Antibody Fv variants against glutaredoxin

The surface of glutaredoxin covered by this antibody Fv ran from a helix, across a strand, and into a loop rich in aspartate and glutamate. It was largely acidic, although an arginine and a small nonpolar patch lay toward the helix end. The light chain faced the helix, the heavy chain faced the loop, and both reached the strand.

Target sequence: MNTIVLYTNGGQESDRCRDLLISLNGEFLEYQLDEDFNDRQFRSEFGERAEYPQVAVGYEHIGGLKETLHYLKEEGLI

Starting Fv: VH: QVQLQQSGPRLVRPSQTLSLTCAISGDSVSISSATWSWIRQSPSRGLEWLGRTYYTSEWKNDYAVSVKSRITVNPDTSRNQFTLQLNSVTPEDTALYYCARKKQGTSPALLDYWGQGTLVTVSS VL: QSALTQPASVSGSPGQSITISCTGTSSDVRNLSYVTWYQQHPDKAPKVLLYYVSKRGSGVSSRFSGSKSGNTASLTISGLQAEDQADYHCSSLTSSRLIVFGGGTKLTVL

Predicted complex (target, then binder):
């Protein structure tokens, strides 16, 4: 299984996405704004208008919370 | 393997500045995206996180409110180490001081490698 | 006063299970998803047991498990062994993402 990577800030949507991934008891990496990356790096990776959080699996950008829920359903993980 | 090495015990007089060093092997302060923290431990207060330094596009610091006015944590990239400076110490600062690492991409509360500790006594 | 409250001591007999609690005492420590547990033997640095509430650190026995409910996280040690006698610390984050520790719990194996 490819590694799930979560990019967060201090916002509620980031917290909800983290709680979702924790509830699945699966392994993931969490990178936090201003501790693991800065806003410029985030915009370079996800685009100038990207919102927090962002999830990637392997090299594929999945998106935010809504997109992550869809991905997990498609993979049979929820 | 990552190891954090601290120097031996310190005796410091009240009002002086405490300076401690944590030397790193098996990782690089200049290249790593890790976060480097100082923690202290005393019988009366248990473990107390003091502050950290880390690099994203510049070196940044976060400090515990209780010591924020007196603390400085700095990287020393040329010696592959990081330092703690605590100004205006009092006997309340007597404790065992640890350095620790948080690896990039892990829980921000996860300190995965710790130094062996440096005992600091603040006494007249 | 610690922002995370732990019992000062707990005890159990070999083979039993014990649970150590870690309770957020203020609104500043509400998100317990970051709870990390450390084991500390005398004269040693703390060692990670669990992080993100329930994920085990490298090499940590499955006898150690964690959970949370409401504003309380719990560390459970099953099949208690003599070498489990140690201090146990929980930590988490404030709303400003600063690390805080509980007061610590001394486990005595009878």

All structures and binding outcomes here were computed by a predictive model, so they are plausible estimates and not measurements. Binder residues carry the prefix H: or L: for the heavy or light chain, and target residues carry none. Numbering is sequential along each chain and follows no antibody scheme. Each mutant was made from, and compared with, the best design so far, called the parent.

Mutant 1. In silico, the affinity of L:N31F + L:R97N fell far below that of the parent. L:Asn31 had lain at the fringe of Asp15, Arg18 and Asp19, and L:Arg97 had grazed residues including Gln32 and Glu35. The mutant could not be placed reliably on the target. Losing a polar group and a positive charge near acidic residues may have hurt, but the two effects could not be separated.

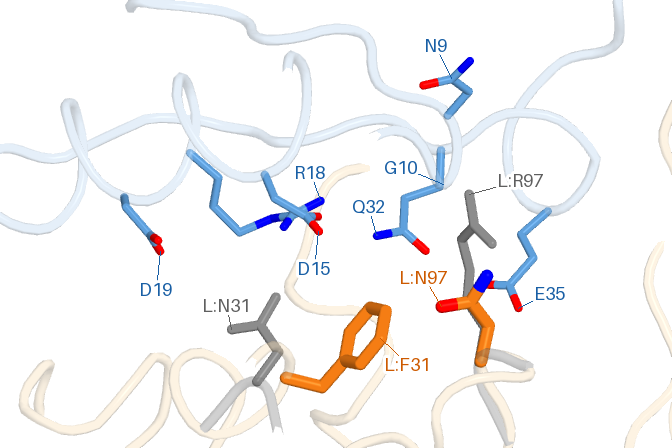
L:N31F + L:R97N overlaid on the parent's pose near Asp15, Arg18, Asp19, Gln32 and Glu35, with old side chains gray, new ones orange and target residues blue. Each close-up shows one of several predicted models, with close polar atoms joined by dashes; only those that persist from model to model count as bonds in the text.

Mutant 2. The predicted verdict on H:G105D was much weaker binding. H:Gly105 had made a backbone-to-backbone hydrogen bond with Glu30 in the strand, and no dependable binding geometry emerged for the mutant. So close an approach probably left little room for a side chain, least of all an acidic one beside a glutamate.

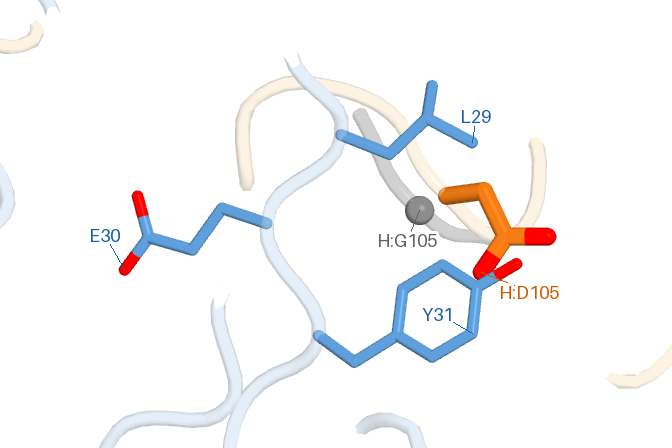
H:G105D overlaid on the parent's pose beside Leu29, Glu30 and Tyr31.

Mutant 3. The sequence containing H:P108R was predicted to bind more tightly. The proline, in CDR-H3, had simply rested against Gln32. Arginine kept that packing, added a hydrogen bond to Gln32 and formed a salt bridge with Glu35, while H:Gln104 settled against Tyr31. A long, positive side chain apparently suited the approach to the acidic loop, and this mutant became the parent.

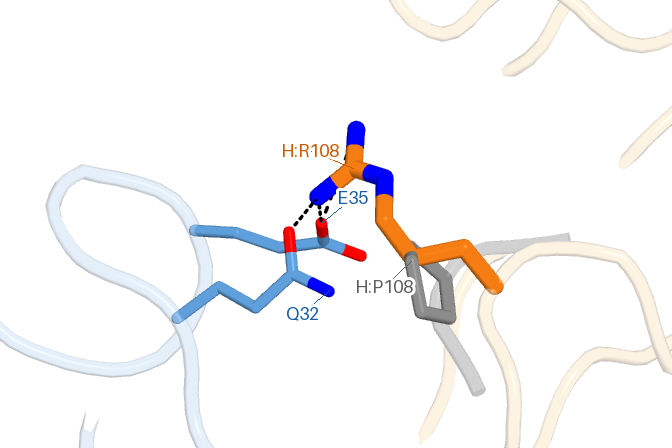
H:P108R with Gln32 and Glu35.

Mutant 4. Modeling suggested that, with L:Y51Q, the binder roughly retained its affinity. The framework tyrosine had donated a hydrogen bond to Glu27, whereas glutamine found no lasting partner. Elsewhere, H:Lys102 came to lie against Glu35. Either the lost bond was worth little or the new contact offset it. The parent was kept.

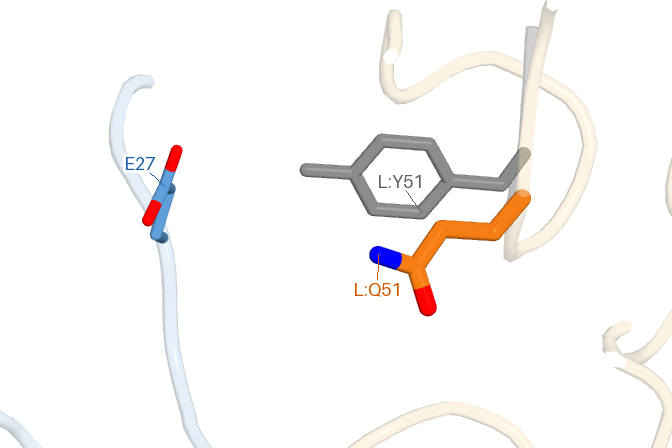
L:Y51Q with Glu27.

Mutant 5. Computed affinity declined steeply with L:Y52M. This CDR-L2 tyrosine had packed against Arg18, Ile22 and Phe28 while hydrogen-bonding to Glu30. The mutant yielded no trustworthy model of the complex. Methionine is nonpolar but has neither a flat ring nor a hydroxyl, and presumably could not serve both the patch and the glutamate.

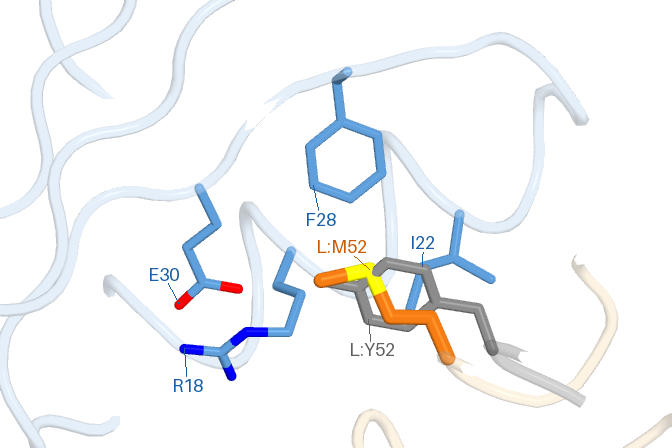
L:Y52M with Arg18, Ile22, Phe28 and Glu30.

Mutant 6. For L:S54I, the modeled verdict was improved binding. The serine, also in CDR-L2, had made no persistent contact. Isoleucine reached Ile22 on the helix, and L:Tyr34 gained packing against Glu30. Covering more of the nonpolar patch was the likely benefit, and the mutation was carried forward alongside H:P108R.

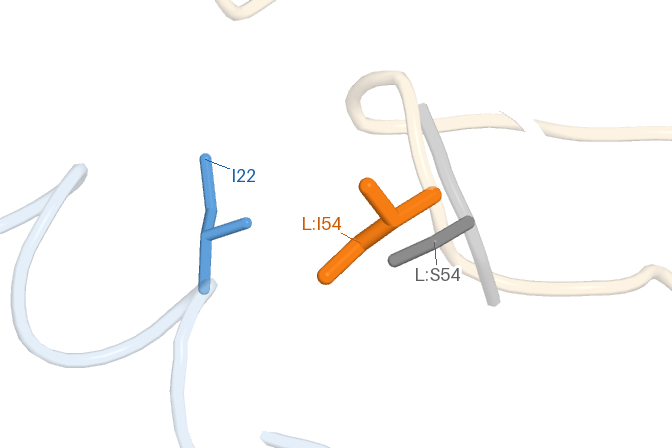
L:S54I with Ile22.

Mutant 7. The Fv bearing H:Y54R was expected to bind more loosely. Arginine preserved this CDR-H2 tyrosine's packing against Glu35 and added hydrogen bonds to the backbone of Asp34 and Glu35, while H:Arg108 also packed against Glu35. However, H:Thr56 lost its bond to the Glu35 backbone and its contact with Phe37. Disturbing the neighboring contacts may have cost more than the new ones repaid.

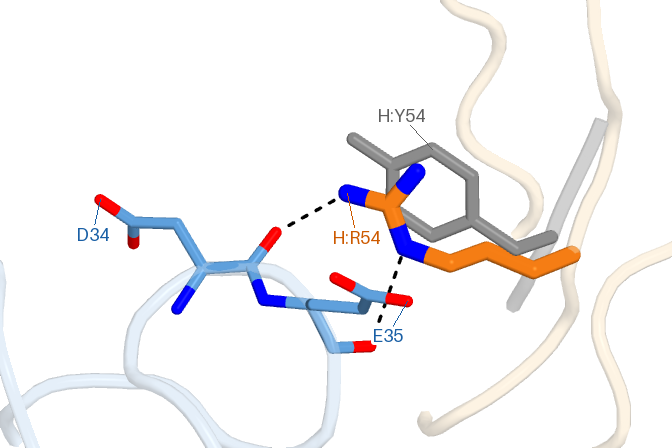
H:Y54R with Asp34 and Glu35.

Mutant 8. Modeling indicated that H:T106H left affinity about where it was. Threonine had only brushed Glu30, and histidine did the same. Unlike the adjacent glycine, this CDR-H3 position seemed to accept a larger residue, though to no advantage, and the mutation was not kept.

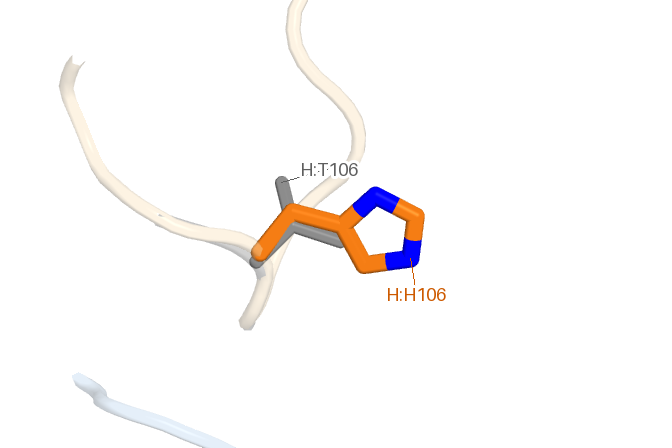
H:T106H, with no target residue near enough to be drawn.

Mutant 9. In silico, L:K55F lowered affinity relative to the parent. The CDR-L2 lysine had packed against Ile22 and hydrogen-bonded to the backbone of Ile22, Leu24 and Gly26, where the helix gave way to a loop. Phenylalanine lay against Asn25, Gly26 and Phe28 instead, and new heavy-chain contacts with Asp34 and Glu35 did not make up the difference. Carbonyl oxygens exposed at a helix end are good partners for an ammonium group, which probably explained the preference for lysine.

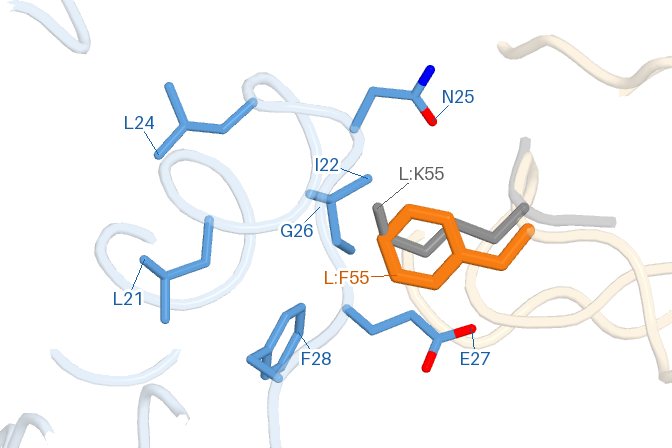
L:K55F with the target segment from Leu21 to Phe28, including Ile22, Leu24 and Gly26.

Mutant 10. The computed verdict on H:T35S + L:K55I was a large loss of binding. In CDR-H1, serine gave up the threonine's hydrogen bond to Glu35. Isoleucine merely skimmed Asn25, Gly26 and Phe28, without the lysine's bonds to the backbone. The bond from L:Tyr51 to Glu27 and the packing of L:Tyr34 against Glu30 also disappeared. Both mutations removed polar contacts, so neither could be blamed alone.

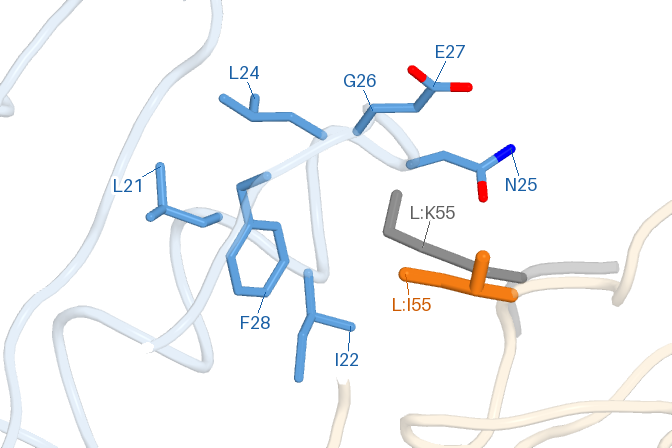
L:K55I with Ile22, Leu24, Asn25, Gly26 and Phe28.

Mutant 11. The sequence containing H:Q104Y bound more loosely in the model. Glutamine had lain against Tyr31, but tyrosine made only glancing contact with Tyr31, Glu35 and Asp36, and L:Tyr34 lost its packing against Glu30. The bulkier, stiffer side chain apparently fitted this part of CDR-H3 less well.

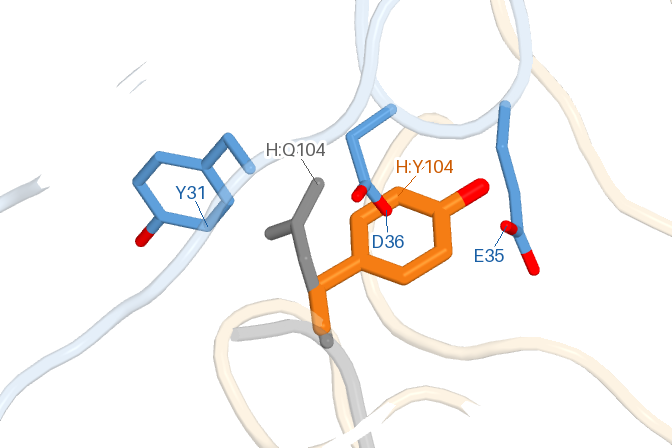
H:Q104Y with Tyr31, Glu35 and Asp36.

Mutant 12. Modeling suggested that, with H:Y54K + L:I54A, the binder lost affinity. Lysine kept the packing against Glu35 and formed a salt bridge with Asp36, and other residues gained polar contacts with Gln32 and Glu35. Against this, alanine no longer reached Ile22, and H:Thr56 lost its hold on Glu35 and Phe37. Either loss could have outweighed the added charge pairing.

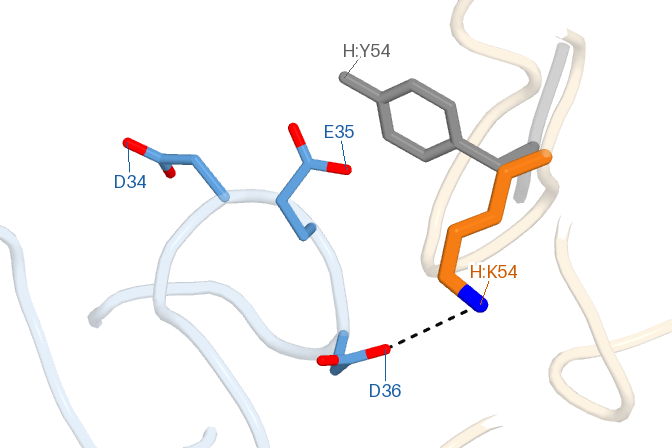
H:Y54K with Asp34, Glu35 and Asp36.

Mutant 13. The calculated affinity of L:N31D + L:K55V dropped sharply. In CDR-L1, the asparagine's hydrogen bond to Asp15 was replaced by a close approach of negative charges. Valine could not reproduce the lysine's backbone bonds and scarcely met Asn25 and Gly26. As in mutant 10, contacts from L:Tyr34 and L:Tyr51 were lost. Repulsion and an unpartnered helix end plausibly both contributed.

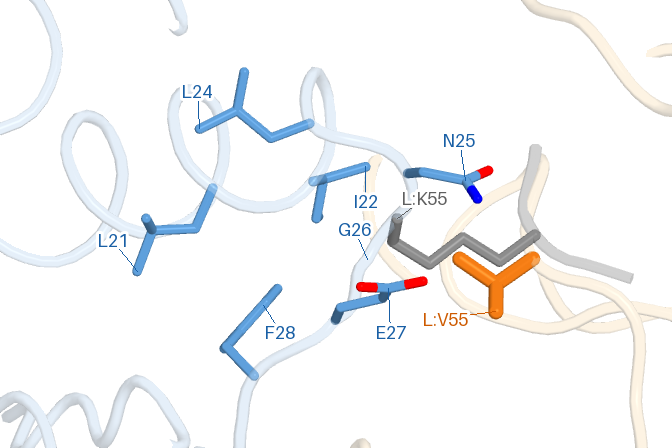
L:K55V with Ile22, Leu24, Asn25 and Gly26.

Mutant 14. For H:Y54R + H:K60R, the predicted verdict was weaker binding. H:Arg54 packed against Glu35, as the tyrosine had, and bonded to the Asp34 backbone, while H:Arg60 lost the lysine's bond to that same backbone. H:Thr56 slipped away from Glu35 and Phe37. Every mutant with a basic residue in place of H:Tyr54 had thus unsettled this neighbor, suggesting that fit mattered more than charge at that position.

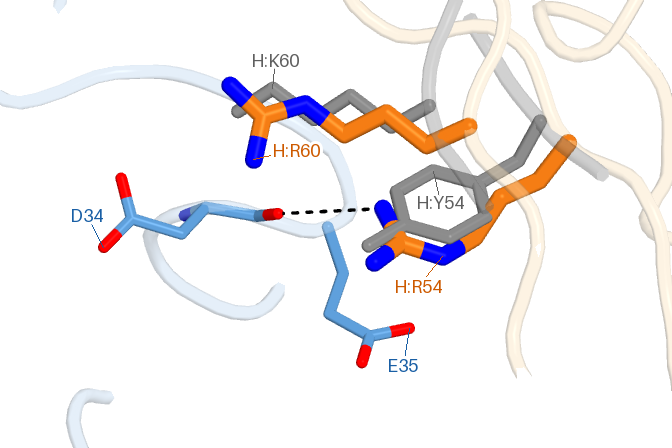
H:Y54R + H:K60R with Asp34 and Glu35.

Mutant 15. The Fv carrying L:S33R was predicted to bind far more loosely. The CDR-L1 serine had hydrogen-bonded to Asp19. Arginine formed a salt bridge there and packed against Asp15, but it also brought its charge close to Arg18. L:Tyr34 lost its contacts with Glu30, and L:Tyr52 its packing against Arg18. Bulk and repulsion seemed to have disrupted the tyrosine contacts at a cost that the salt bridge could not cover.

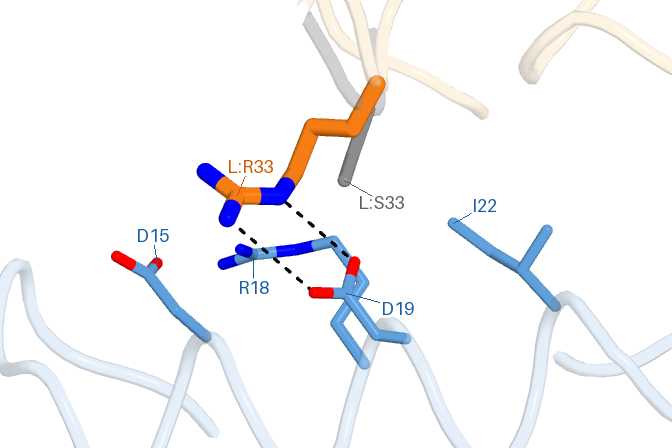
L:S33R with Asp15, Arg18, Asp19 and Ile22.

Mutant 16. Modeling suggested that, with H:T56R + H:Q104D, the binder gained affinity. Arginine exchanged the threonine's contacts with Asp34, Glu35 and Phe37 for packing and a salt bridge with Asp36. Aspartate kept the glutamine's packing against Tyr31 and added a hydrogen bond to it, while H:Arg52 gained a salt bridge with Glu35. The threonine's contacts were evidently replaceable, although the gain could not be assigned to either mutation alone. Both passed into the new parent.

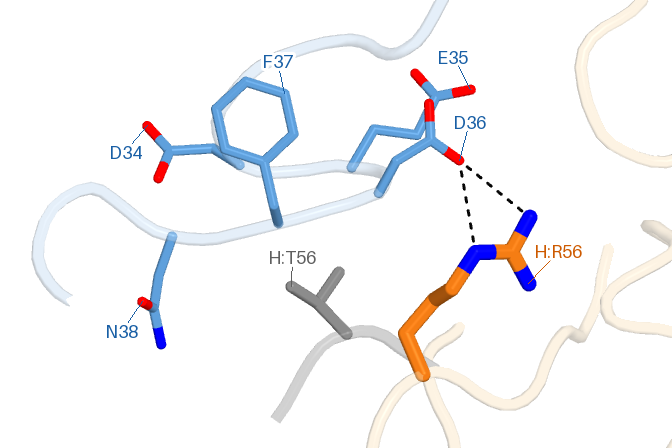
H:T56R with the loop from Asp34 to Asn38.

Mutant 17. In silico, affinity declined greatly with L:Y52L. Leucine still packed against Ile22 and Phe28 but lacked the tyrosine's contact with Arg18 and its hydrogen bond to Glu30. Elsewhere, L:Tyr51 lost its bond to Glu27, H:Asp104 came close to the like charge of Asp36, and L:Lys68 paired with Asp19. Together with the methionine mutant, this implied that nonpolar bulk alone was insufficient here.

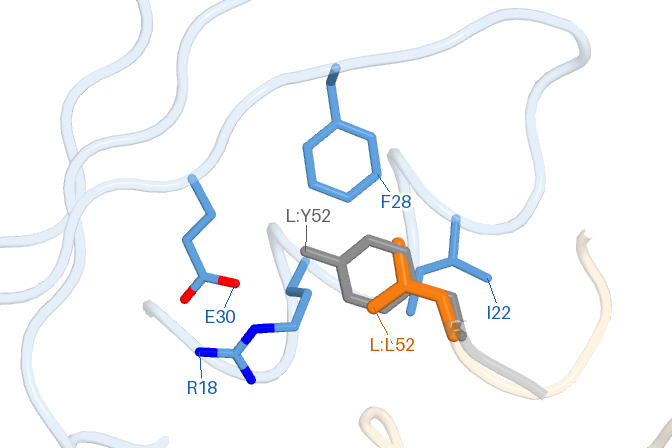
L:Y52L with Arg18, Ile22, Phe28 and Glu30.

The best design overall was mutant 16, which carried H:T56R + H:Q104D + H:P108R + L:S54I. It was predicted to bind far better than the starting Fv, and its interface was modeled with confidence.

Final Fv: VH: QVQLQQSGPRLVRPSQTLSLTCAISGDSVSISSATWSWIRQSPSRGLEWLGRTYYRSEWKNDYAVSVKSRITVNPDTSRNQFTLQLNSVTPEDTALYYCARKKDGTSRALLDYWGQGTLVTVSS VL: QSALTQPASVSGSPGQSITISCTGTSSDVRNLSYVTWYQQHPDKAPKVLLYYVIKRGSGVSSRFSGSKSGNTASLTISGLQAEDQADYHCSSLTSSRLIVFGGGTKLTVL

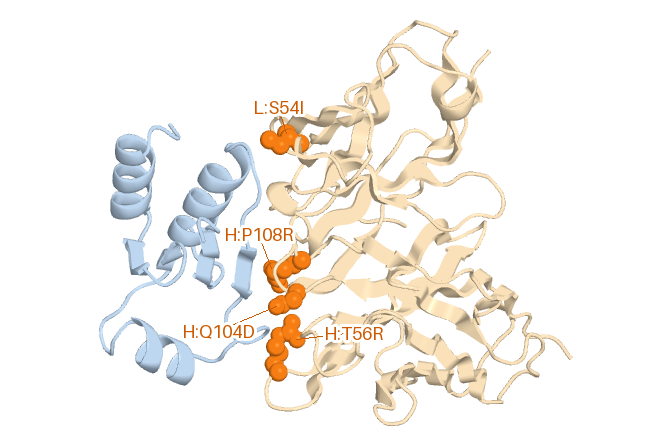
The whole final complex, with the target pale blue, the binder pale orange and the side chains that differ from the start as orange spheres.

On the helix side, the predictions favored tyrosine at L:52, with a ring for Arg18, Ile22 and Phe28 and a hydroxyl for Glu30, supported by L:Tyr34. They also favored a nonpolar side chain at L:54 long enough to reach Ile22, and lysine at L:55 to bond with the backbone at the helix end. Small, neutral hydrogen-bonding residues at L:31 and L:33 appeared to suit Asp15 and Asp19, although L:31 was never changed alone.

Along the strand and acidic loop, the predictions favored glycine at H:105 for backbone pairing with Glu30, tyrosine at H:54 against Glu35, and arginine at H:108 to reach Gln32 and Glu35. Arginine at H:56, facing Asp36, and aspartate at H:104, facing Tyr31, were favored as a pair. The changes to avoid were aliphatic substitutes for L:Tyr52, nonpolar substitutes for L:Lys55, a bulky ring at H:104, and like charges beside Asp15, Arg18 or Glu30. Even on this acidic surface, added positive charge improved predicted binding only where it reached a carboxylate and left the neighboring contacts largely intact.